# Designing a minibinder against a Knr4/Smi1-like protein

Our target was a bacterial protein containing a Knr4/Smi1-like domain. Its binding site spanned helices, strands and loops, mixing exposed tyrosines with charged and hydrophobic patches.

Target sequence: MVVEFFKKINKGDYKALKISLTKNQIENLMPFYFEGKEEFILFYLTFNGVYFPKGAKISTESFLDVDEDEYYELELEYIYDIEYILEIKEAIKEQSEEVKKFAETHIPFARNAGGNDFFIEIPTGKIKYVSWEYGIEDGLIEVAPSFKDFCGAIEPW

Starting binder, 83 residues: GERRREVLSALRELSRALYESPPEDYLRIFDEFAPRLIDLIRGFPEVRADFLRARDELGGASDDLFPDLLRSLSRIATRFSQQ

Predicted starting complex, target first:
Amino acid sequence: MVVEFFKKINKGDYKALKISLTKNQIENLMPFYFEGKEEFILFYLTFNGVYFPKGAKISTESFLDVDEDEYYELELEYIYDIEYILEIKEAIKEQSEEVKKFAETHIPFARNAGGNDFFIEIPTGKIKYVSWEYGIEDGLIEVAPSFKDFCGAIEPW
Amino acid sequence: GERRREVLSALRELSRALYESPPEDYLRIFDEFAPRLIDLIRGFPEVRADFLRARDELGGASDDLFPDLLRSLSRIATRFSQQ
Repeated sequence: MVVEFFKKINKGDYKALKISLTKNQIENLMPFYFEGKEEFILFYLTFNGVYFPKGAKISTESFLDVDEDEYYELELEYIYDIEYILEIKEAIKEQSEEVKKFAETHIPFARNAGGNDFFIEIPTGKIKYVSWEYGIEDGLIEVAPSFKDFCGAIEPW
Repeated sequence: GERRREVLSALRELSRALYESPPEDYLRIFDEFAPRLIDLIRGFPEVRADFLRARDELGGASDDLFPDLLRSLSRIATRFSQQ
């Protein structure tokens, strides 16, 4: 089945990184439940990581609540292959006890060129972003309601 | 701060240059960036070791060479961010 994940960025603006995985492999590597996991699995059946050589961005403007007026435009460079998701999830725990606790309920799956990470929140499936310069408390941004919405909102840089 | 942005910018530029080039050019490209990056990461021996290991990976024959290098450069960025 061919599923269109990227709605605002063309095939010439991204590159699949590694050979895609089987469903069993994805489920074994990512045993965590979260809302919208089915779309995450479909994504990794197609792409095991994605690189944006010309850069990409995602705006939170499309997902603001009715009474919100602040939004962010966030740079995106790399959606991790599954093996690196697991490596990064462990590596960030070394930063602090605060980050270690955060990593228990958040799966890092992408980054920008500034070294900041995008996360899937367990179990809600909401997409978050952390600017490490400001830490969890001050640097956490709500990005998108789901992984599917995140992918559909990615634009060229 | 500013040093962090310079290191991360240099790593991004290197990743893009590798992406745009055939694998036979990777060593040359890596070595073009090396003096700048080595200078910027002076004082961070673990980060420097990661950079040299990434350079050593250029000797491997792999269908996944670019993705493996991208992962290695991302490790450098992560370790530097932990300093």

The binder began with its first helix against the target's Tyr51, Pro53 and Ala113, and its fourth running from the target's Leu17 past Tyr84 to Gln95. Nothing was measured in a lab: every structure and outcome was computed. Each variant was built on, and compared with, the best design so far, which we will call the working design.

## 1. R71N

Honestly, the R71N mutant looked like a large improvement in the prediction. On the binder's fourth helix, Arg71 had formed salt bridges with the target's Asp81 and Glu83, but sat near its positive Lys18. Asn71 hydrogen-bonded to the target's Tyr78 and Asp81 and nestled against Tyr78 and Tyr84. A compact, neutral amide probably fitted this spot while relieving the repulsion. R71N entered the working design.

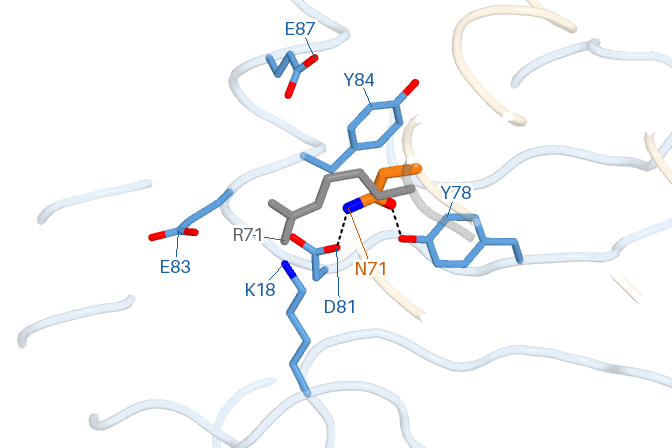
R71N, with the old side chain in gray, the new in orange, and target residues including Lys18, Tyr78, Asp81 and Tyr84 in blue. In every panel, a dashed line is a polar contact in that particular model; the text counts only contacts that most of the models share.

## 2. R12E

Against the working design, R12E was predicted to give a far poorer binder. Arg12, on the binder's first helix, had rested against the target's Ala113; with glutamate, the binder could not be placed reliably. The target's Glu75 and Glu77 lay nearby, so charge repulsion was a plausible cause. Arg12 stayed.

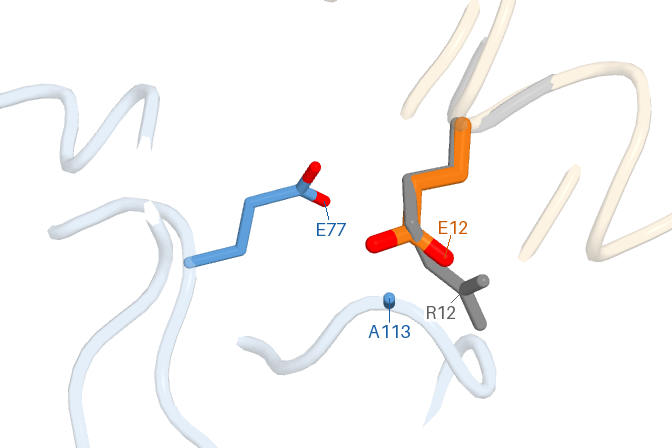
R12E laid onto the earlier design's pose, with target Glu77 and Ala113.

## 3. F66L+S74A

With F66L+S74A, predicted binding was much poorer. On the binder's fourth helix, Phe66 had touched the target's Leu17 and Tyr51, while Ser74 lay against its Tyr78 and Tyr84 and hydrogen-bonded to Arg111. No trustworthy complex emerged. Losing the ring, the hydroxyl or both could have been responsible, and the pair was dropped.

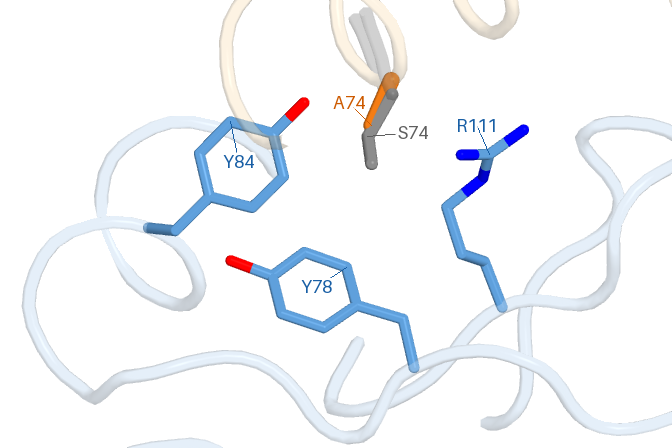
S74A, with target Tyr78, Tyr84 and Arg111.

## 4. D68Q

The predicted affinity with D68Q trailed that of the working design. The binder's Asp68, on the fourth helix, had formed a salt bridge with the target's Lys18. Neutral glutamine found no lasting partner, and the binder's Asp64 also lost touch with that lysine. This suggested that negative charge helped here, and Asp68 remained.

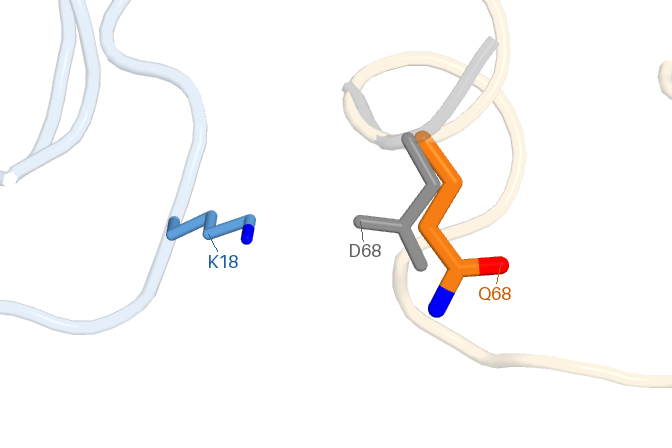
D68Q, with target Lys18.

## 5. S74N

When the binder carried S74N, its computed affinity held about steady. Asparagine kept the serine's contacts with the target's Tyr78, Tyr84 and Arg111, and added hydrogen bonds to Tyr80 and Tyr84. Burying a polar group costs it bonds to water, which may be why the additions brought no clear gain. Serine stayed.

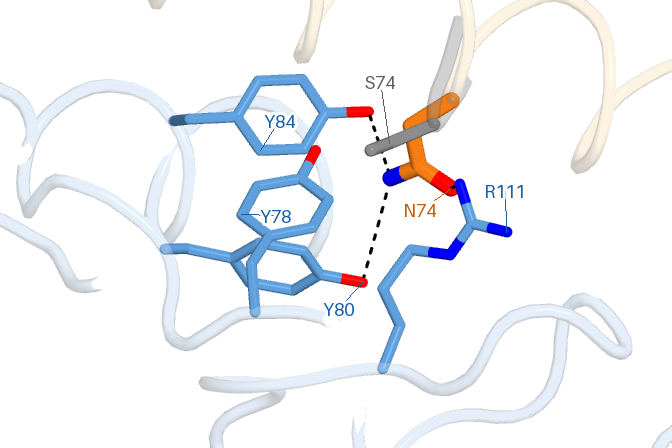
S74N, with target Tyr78, Tyr80, Tyr84 and Arg111.

## 6. Q82L

The Q82L mutant looked like a wash in the model. At the end of the binder's fourth helix, Gln82 had lain against the target's Gln95 and Trp132, with a backbone hydrogen bond to Gln95. Leucine touched both and added the target's Ile92, but lost the bond. The changes may have cancelled, and leucine was not adopted.

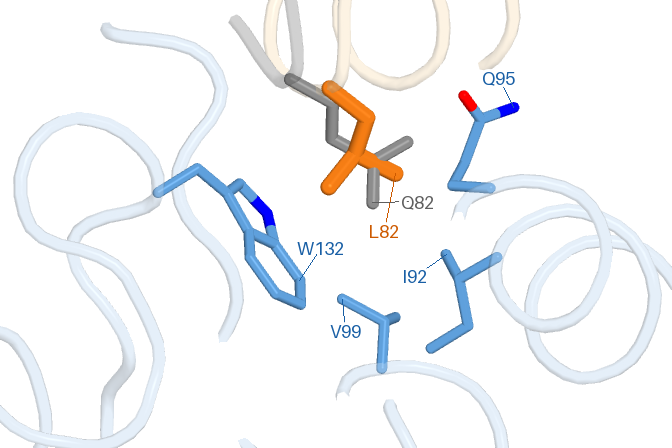
Q82L, with target Ile92, Gln95, Val99 and Trp132.

## 7. R12M

R12M was predicted to leave the binder essentially unchanged. Methionine leaned on the target's Ala113 just as arginine had. Positive charge therefore seemed dispensable at binder position 12, and the trouble with glutamate more likely came from adding a negative one. The working design kept arginine.

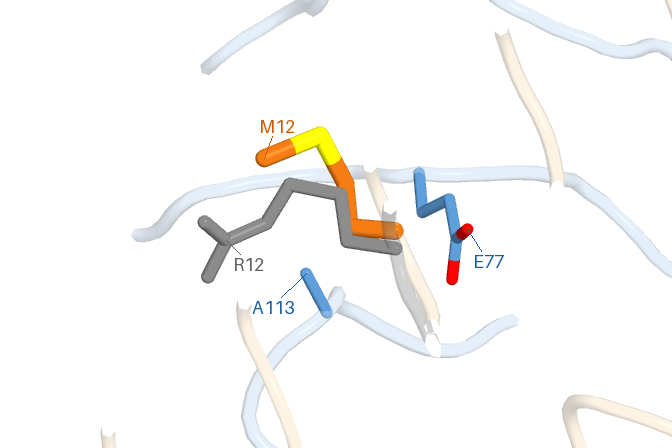
R12M, with target Glu77 and Ala113.

## 8. Q82M

With Q82M, binding was expected to be better. Methionine preserved the glutamine's backbone hydrogen bond and its contacts with the target's Gln95 and Trp132, while reaching both Ile92 and Val99. Its long, flexible chain apparently fitted this hydrophobic patch better than branched leucine. The binder's Arg12 also gained a salt bridge to the target's Glu77. Q82M was carried forward.

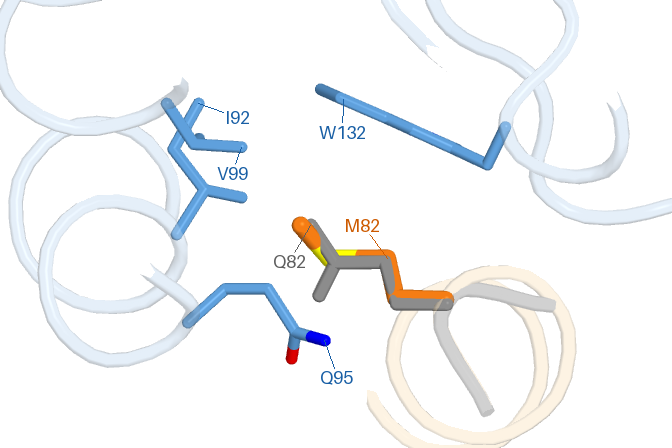
Q82M, with target Ile92, Gln95, Val99 and Trp132.

## 9. Y19I

The modelled affinity with Y19I fell far short of the working design's. Tyr19, on the binder's first helix, had lain against the target's Lys15, Tyr51 and Pro53. Isoleucine touched the same residues, so the contacts alone did not explain the drop. Perhaps a flat ring covered that surface more snugly. The mutation was discarded.

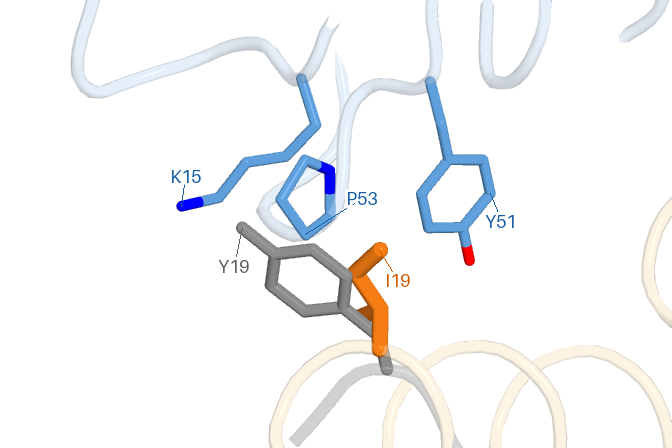
Y19I, with target Lys15, Tyr51 and Pro53.

## 10. R4N+F66M

When the binder carried R4N+F66M, its predicted affinity fell sharply. Arg4, early in the binder's first helix, had formed a salt bridge with the target's Glu133, and Phe66 had covered the target's Leu17 and Tyr51. The model could not settle on a bound arrangement. Both pairs that replaced Phe66 had now fared badly, hinting that its ring mattered, though neither isolated it. Both mutations were dropped.

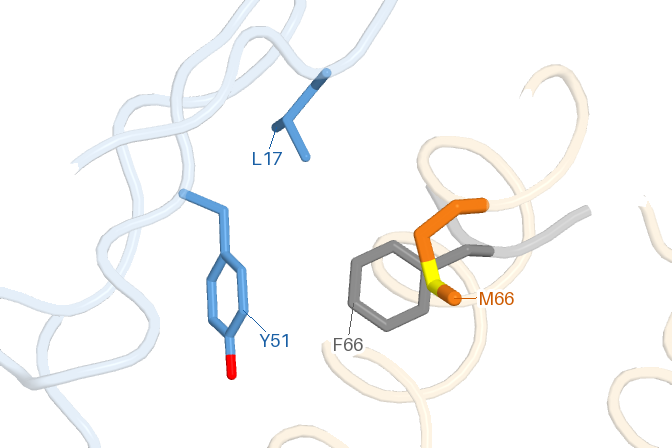
F66M, with target Leu17 and Tyr51.

## 11. D64Y

In the prediction, the D64Y mutant looked like an even trade. Asp64, in the loop before the binder's fourth helix, had touched the target's Lys18; tyrosine found no consistent partner. The binder's Arg12 and Asp68 lost their salt bridges, while its Ser74 gained contact with the target's Tyr78 and its Ser81 bonded to the target's Asn116. These shifts may have balanced out. Asp64 stayed.

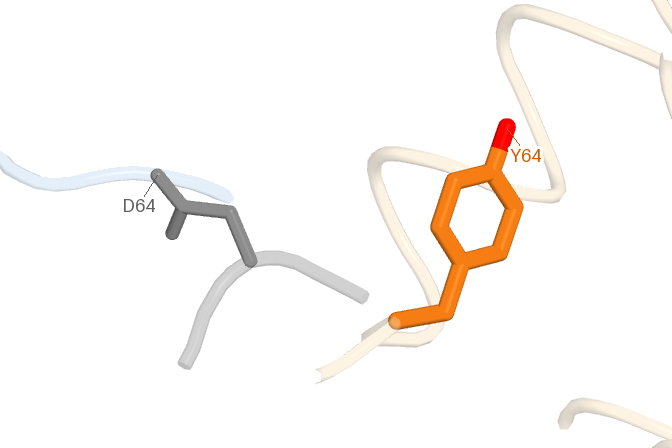
D64Y, with the old binder laid onto the new pose and no target residue close enough to draw.

## 12. D64N

Against the working design, D64N was predicted to make little difference. Asparagine touched the target's Lys18 as aspartate had. Together with the tyrosine result, this suggested that the binder's loop position needed neither the charge nor that particular shape. The mutation was not kept.

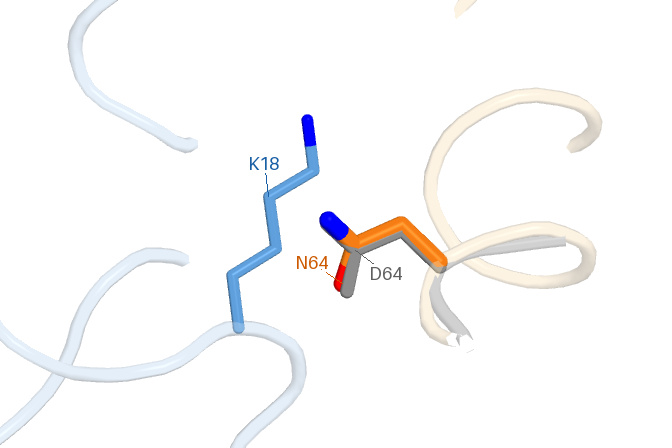
D64N, with target Lys18.

## 13. Y19K

With Y19K, computed binding was far poorer. The binder's tyrosine had covered the target's Lys15, Tyr51 and Pro53, and lysine left no dependable placement to inspect. Like isoleucine, it lacked a ring, and its charge may also have been unwelcome beside the target's Lys15. Tyr19 remained.

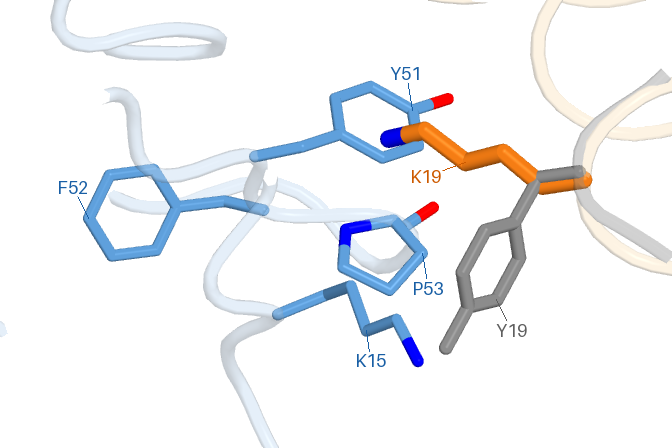
Y19K laid onto the earlier design's pose, with target Lys15, Tyr51, Phe52 and Pro53.

## 14. R16Q+L70Q

The affinity predicted for R16Q+L70Q lagged far behind the working design's. On the binder's first helix, position 16 swapped a hydrogen bond to the target's Pro53 backbone for one to Tyr51. On the fourth, Leu70 had touched the target's Tyr51 and Tyr78; glutamine bonded to Tyr78 but lost Tyr51. The binder's Asn71 also parted from the target's Tyr78, and its Arg12 from Glu77. A polar group may have suited this aromatic surface poorly, but either mutation could have done the damage. Neither was retained.

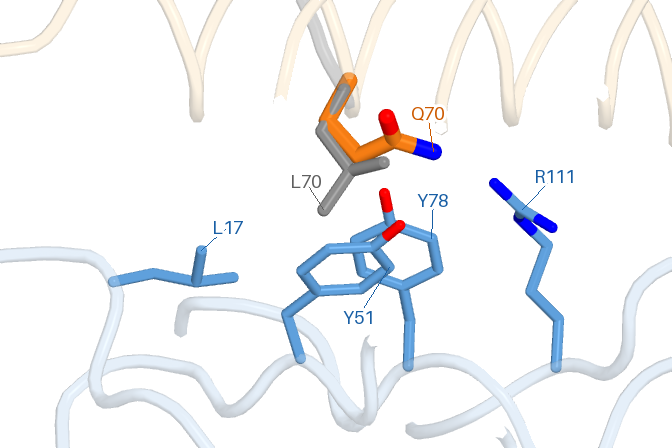
L70Q, with target Leu17, Tyr51, Tyr78 and Arg111.

## 15. L8K+Y19F

When the binder carried L8K+Y19F, its predicted affinity rose. On its first helix, Leu8 had touched only the target's Gly114; lysine kept that contact, added Ala113 and formed a salt bridge with Glu75. Phe19 preserved the tyrosine's contacts, consistent with the ring mattering more than the hydroxyl. Among other shifts, the binder's Ser15 met the target's Tyr51, and its Arg12 lost the bridge to Glu77. The credit could not be divided, and both mutations joined the working design.

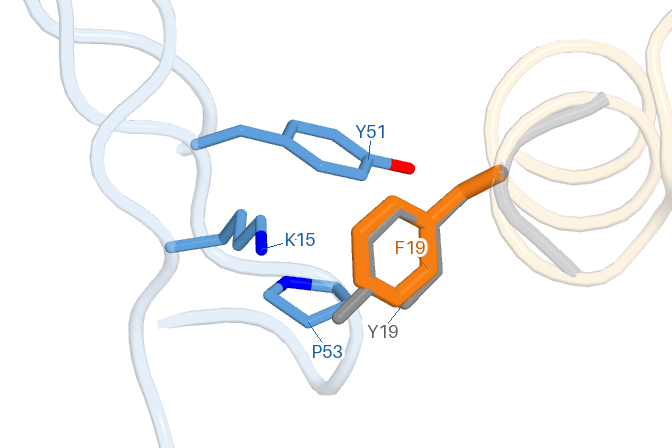
Y19F, with target Lys15, Tyr51 and Pro53.

## 16. N71Y

Honestly, the N71Y mutant looked like a large step backward in the model. Tyrosine still touched the target's Tyr84, but gave up the asparagine's hydrogen bonds to Tyr78 and Asp81. The binder's Ser74 and Arg75 also lost their hold on the target's Tyr84, as other contacts shifted. Like the original arginine, tyrosine was probably too large here. Asn71 stayed.

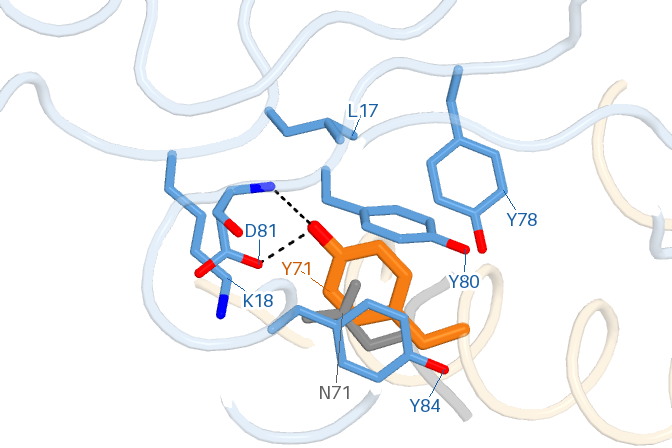
N71Y, with target residues including Tyr78, Asp81 and Tyr84.

## 17. P67H

P67H was predicted to leave the binder about as it was. Pro67, early in the binder's fourth helix, had rested on the target's Leu17 and Lys18. Histidine kept Leu17 and hydrogen-bonded to the target's Tyr78 and Asp81, but binder positions 64, 67 and 68 all let go of Lys18. The new bonds may have offset that loss. Proline remained.

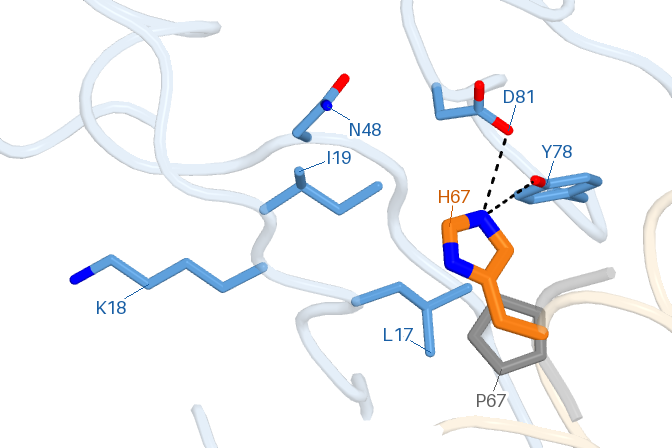
P67H, with target residues including Leu17, Lys18, Tyr78 and Asp81.

## 18. D56E

With D56E, binding was expected to be comparable. On the binder's third helix, neither aspartate nor glutamate made lasting contact with the target. Lengthening a side chain away from the interface, with its charge unchanged, presumably mattered little. It was not adopted.

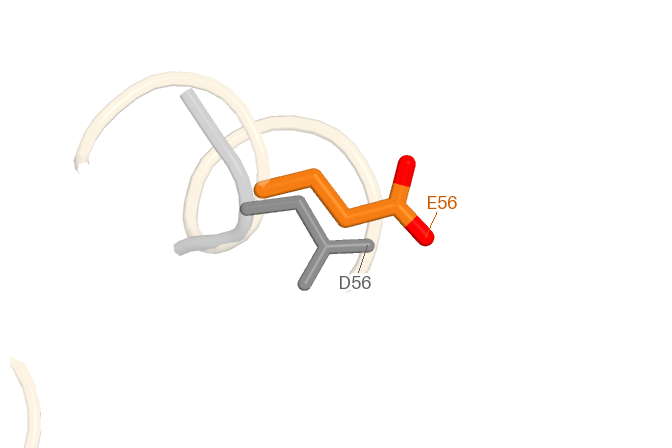
D56E, with no target residue close enough to draw.

## 19. S81A

The computed affinity with S81A roughly equalled the working design's. Near the end of the binder's fourth helix, Ser81 had touched the target's Gly115 and Trp132 and hydrogen-bonded to Asn116. Alanine kept the close fit without the bond, suggesting that the hydroxyl contributed little. Serine stayed.

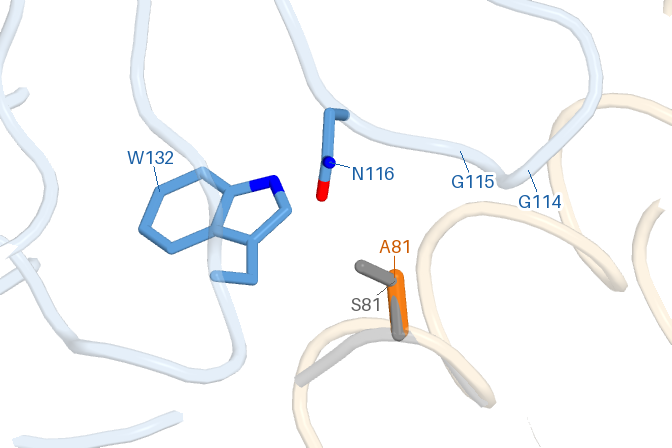
S81A, with target Gly114, Gly115, Asn116 and Trp132.

## What this target wanted from a binder

The best design carried L8K+Y19F+R71N+Q82M. Its interface was modelled with confidence, and it was predicted to bind far better than the starting design.

Final binder: GERRREVKSALRELSRALFESPPEDYLRIFDEFAPRLIDLIRGFPEVRADFLRARDELGGASDDLFPDLLNSLSRIATRFSMQ

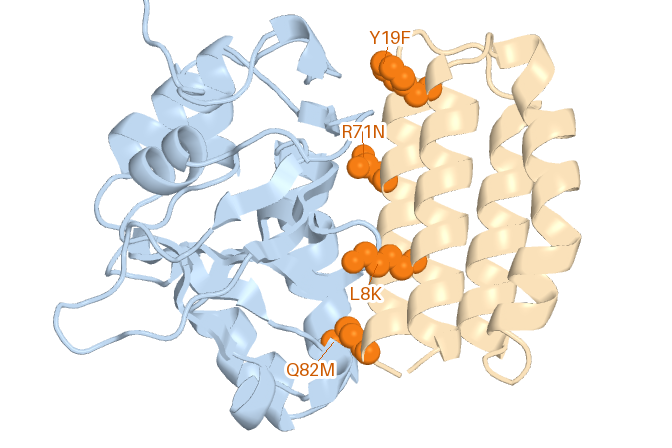
The whole final complex, with the target in pale blue, the binder in pale orange and the side chains that differ from the start as orange spheres.

On the binder's first helix, the predictions favored an aromatic ring at position 19, over the target's Lys15, Tyr51 and Pro53. They also favored Lys8 beside the target's Glu75, although it was tested only together with Phe19. Binder position 12 accepted arginine or methionine.

On the fourth helix, they favored a compact amide at position 71, bonding to the target's Tyr78 and Asp81, and methionine at 82, reaching the target's Ile92, Val99 and Trp132. Aspartate at binder position 68 suited the target's Lys18, though variants elsewhere lost that salt bridge without clear cost. Binder position 74 took serine or asparagine, and positions 56, 64, 67 and 81 tolerated the replacements tried. The binder's Arg4, Arg16, Phe66 and Leu70 seemed worth preserving, on the evidence of paired mutations only.

The predictions argued against negative charge at binder position 12, losing the ring at 19, and bulky side chains at 71. Extra hydrogen bonds alone did not ensure a gain; what the predictions favored was a side chain whose size, shape and charge matched its patch of the target.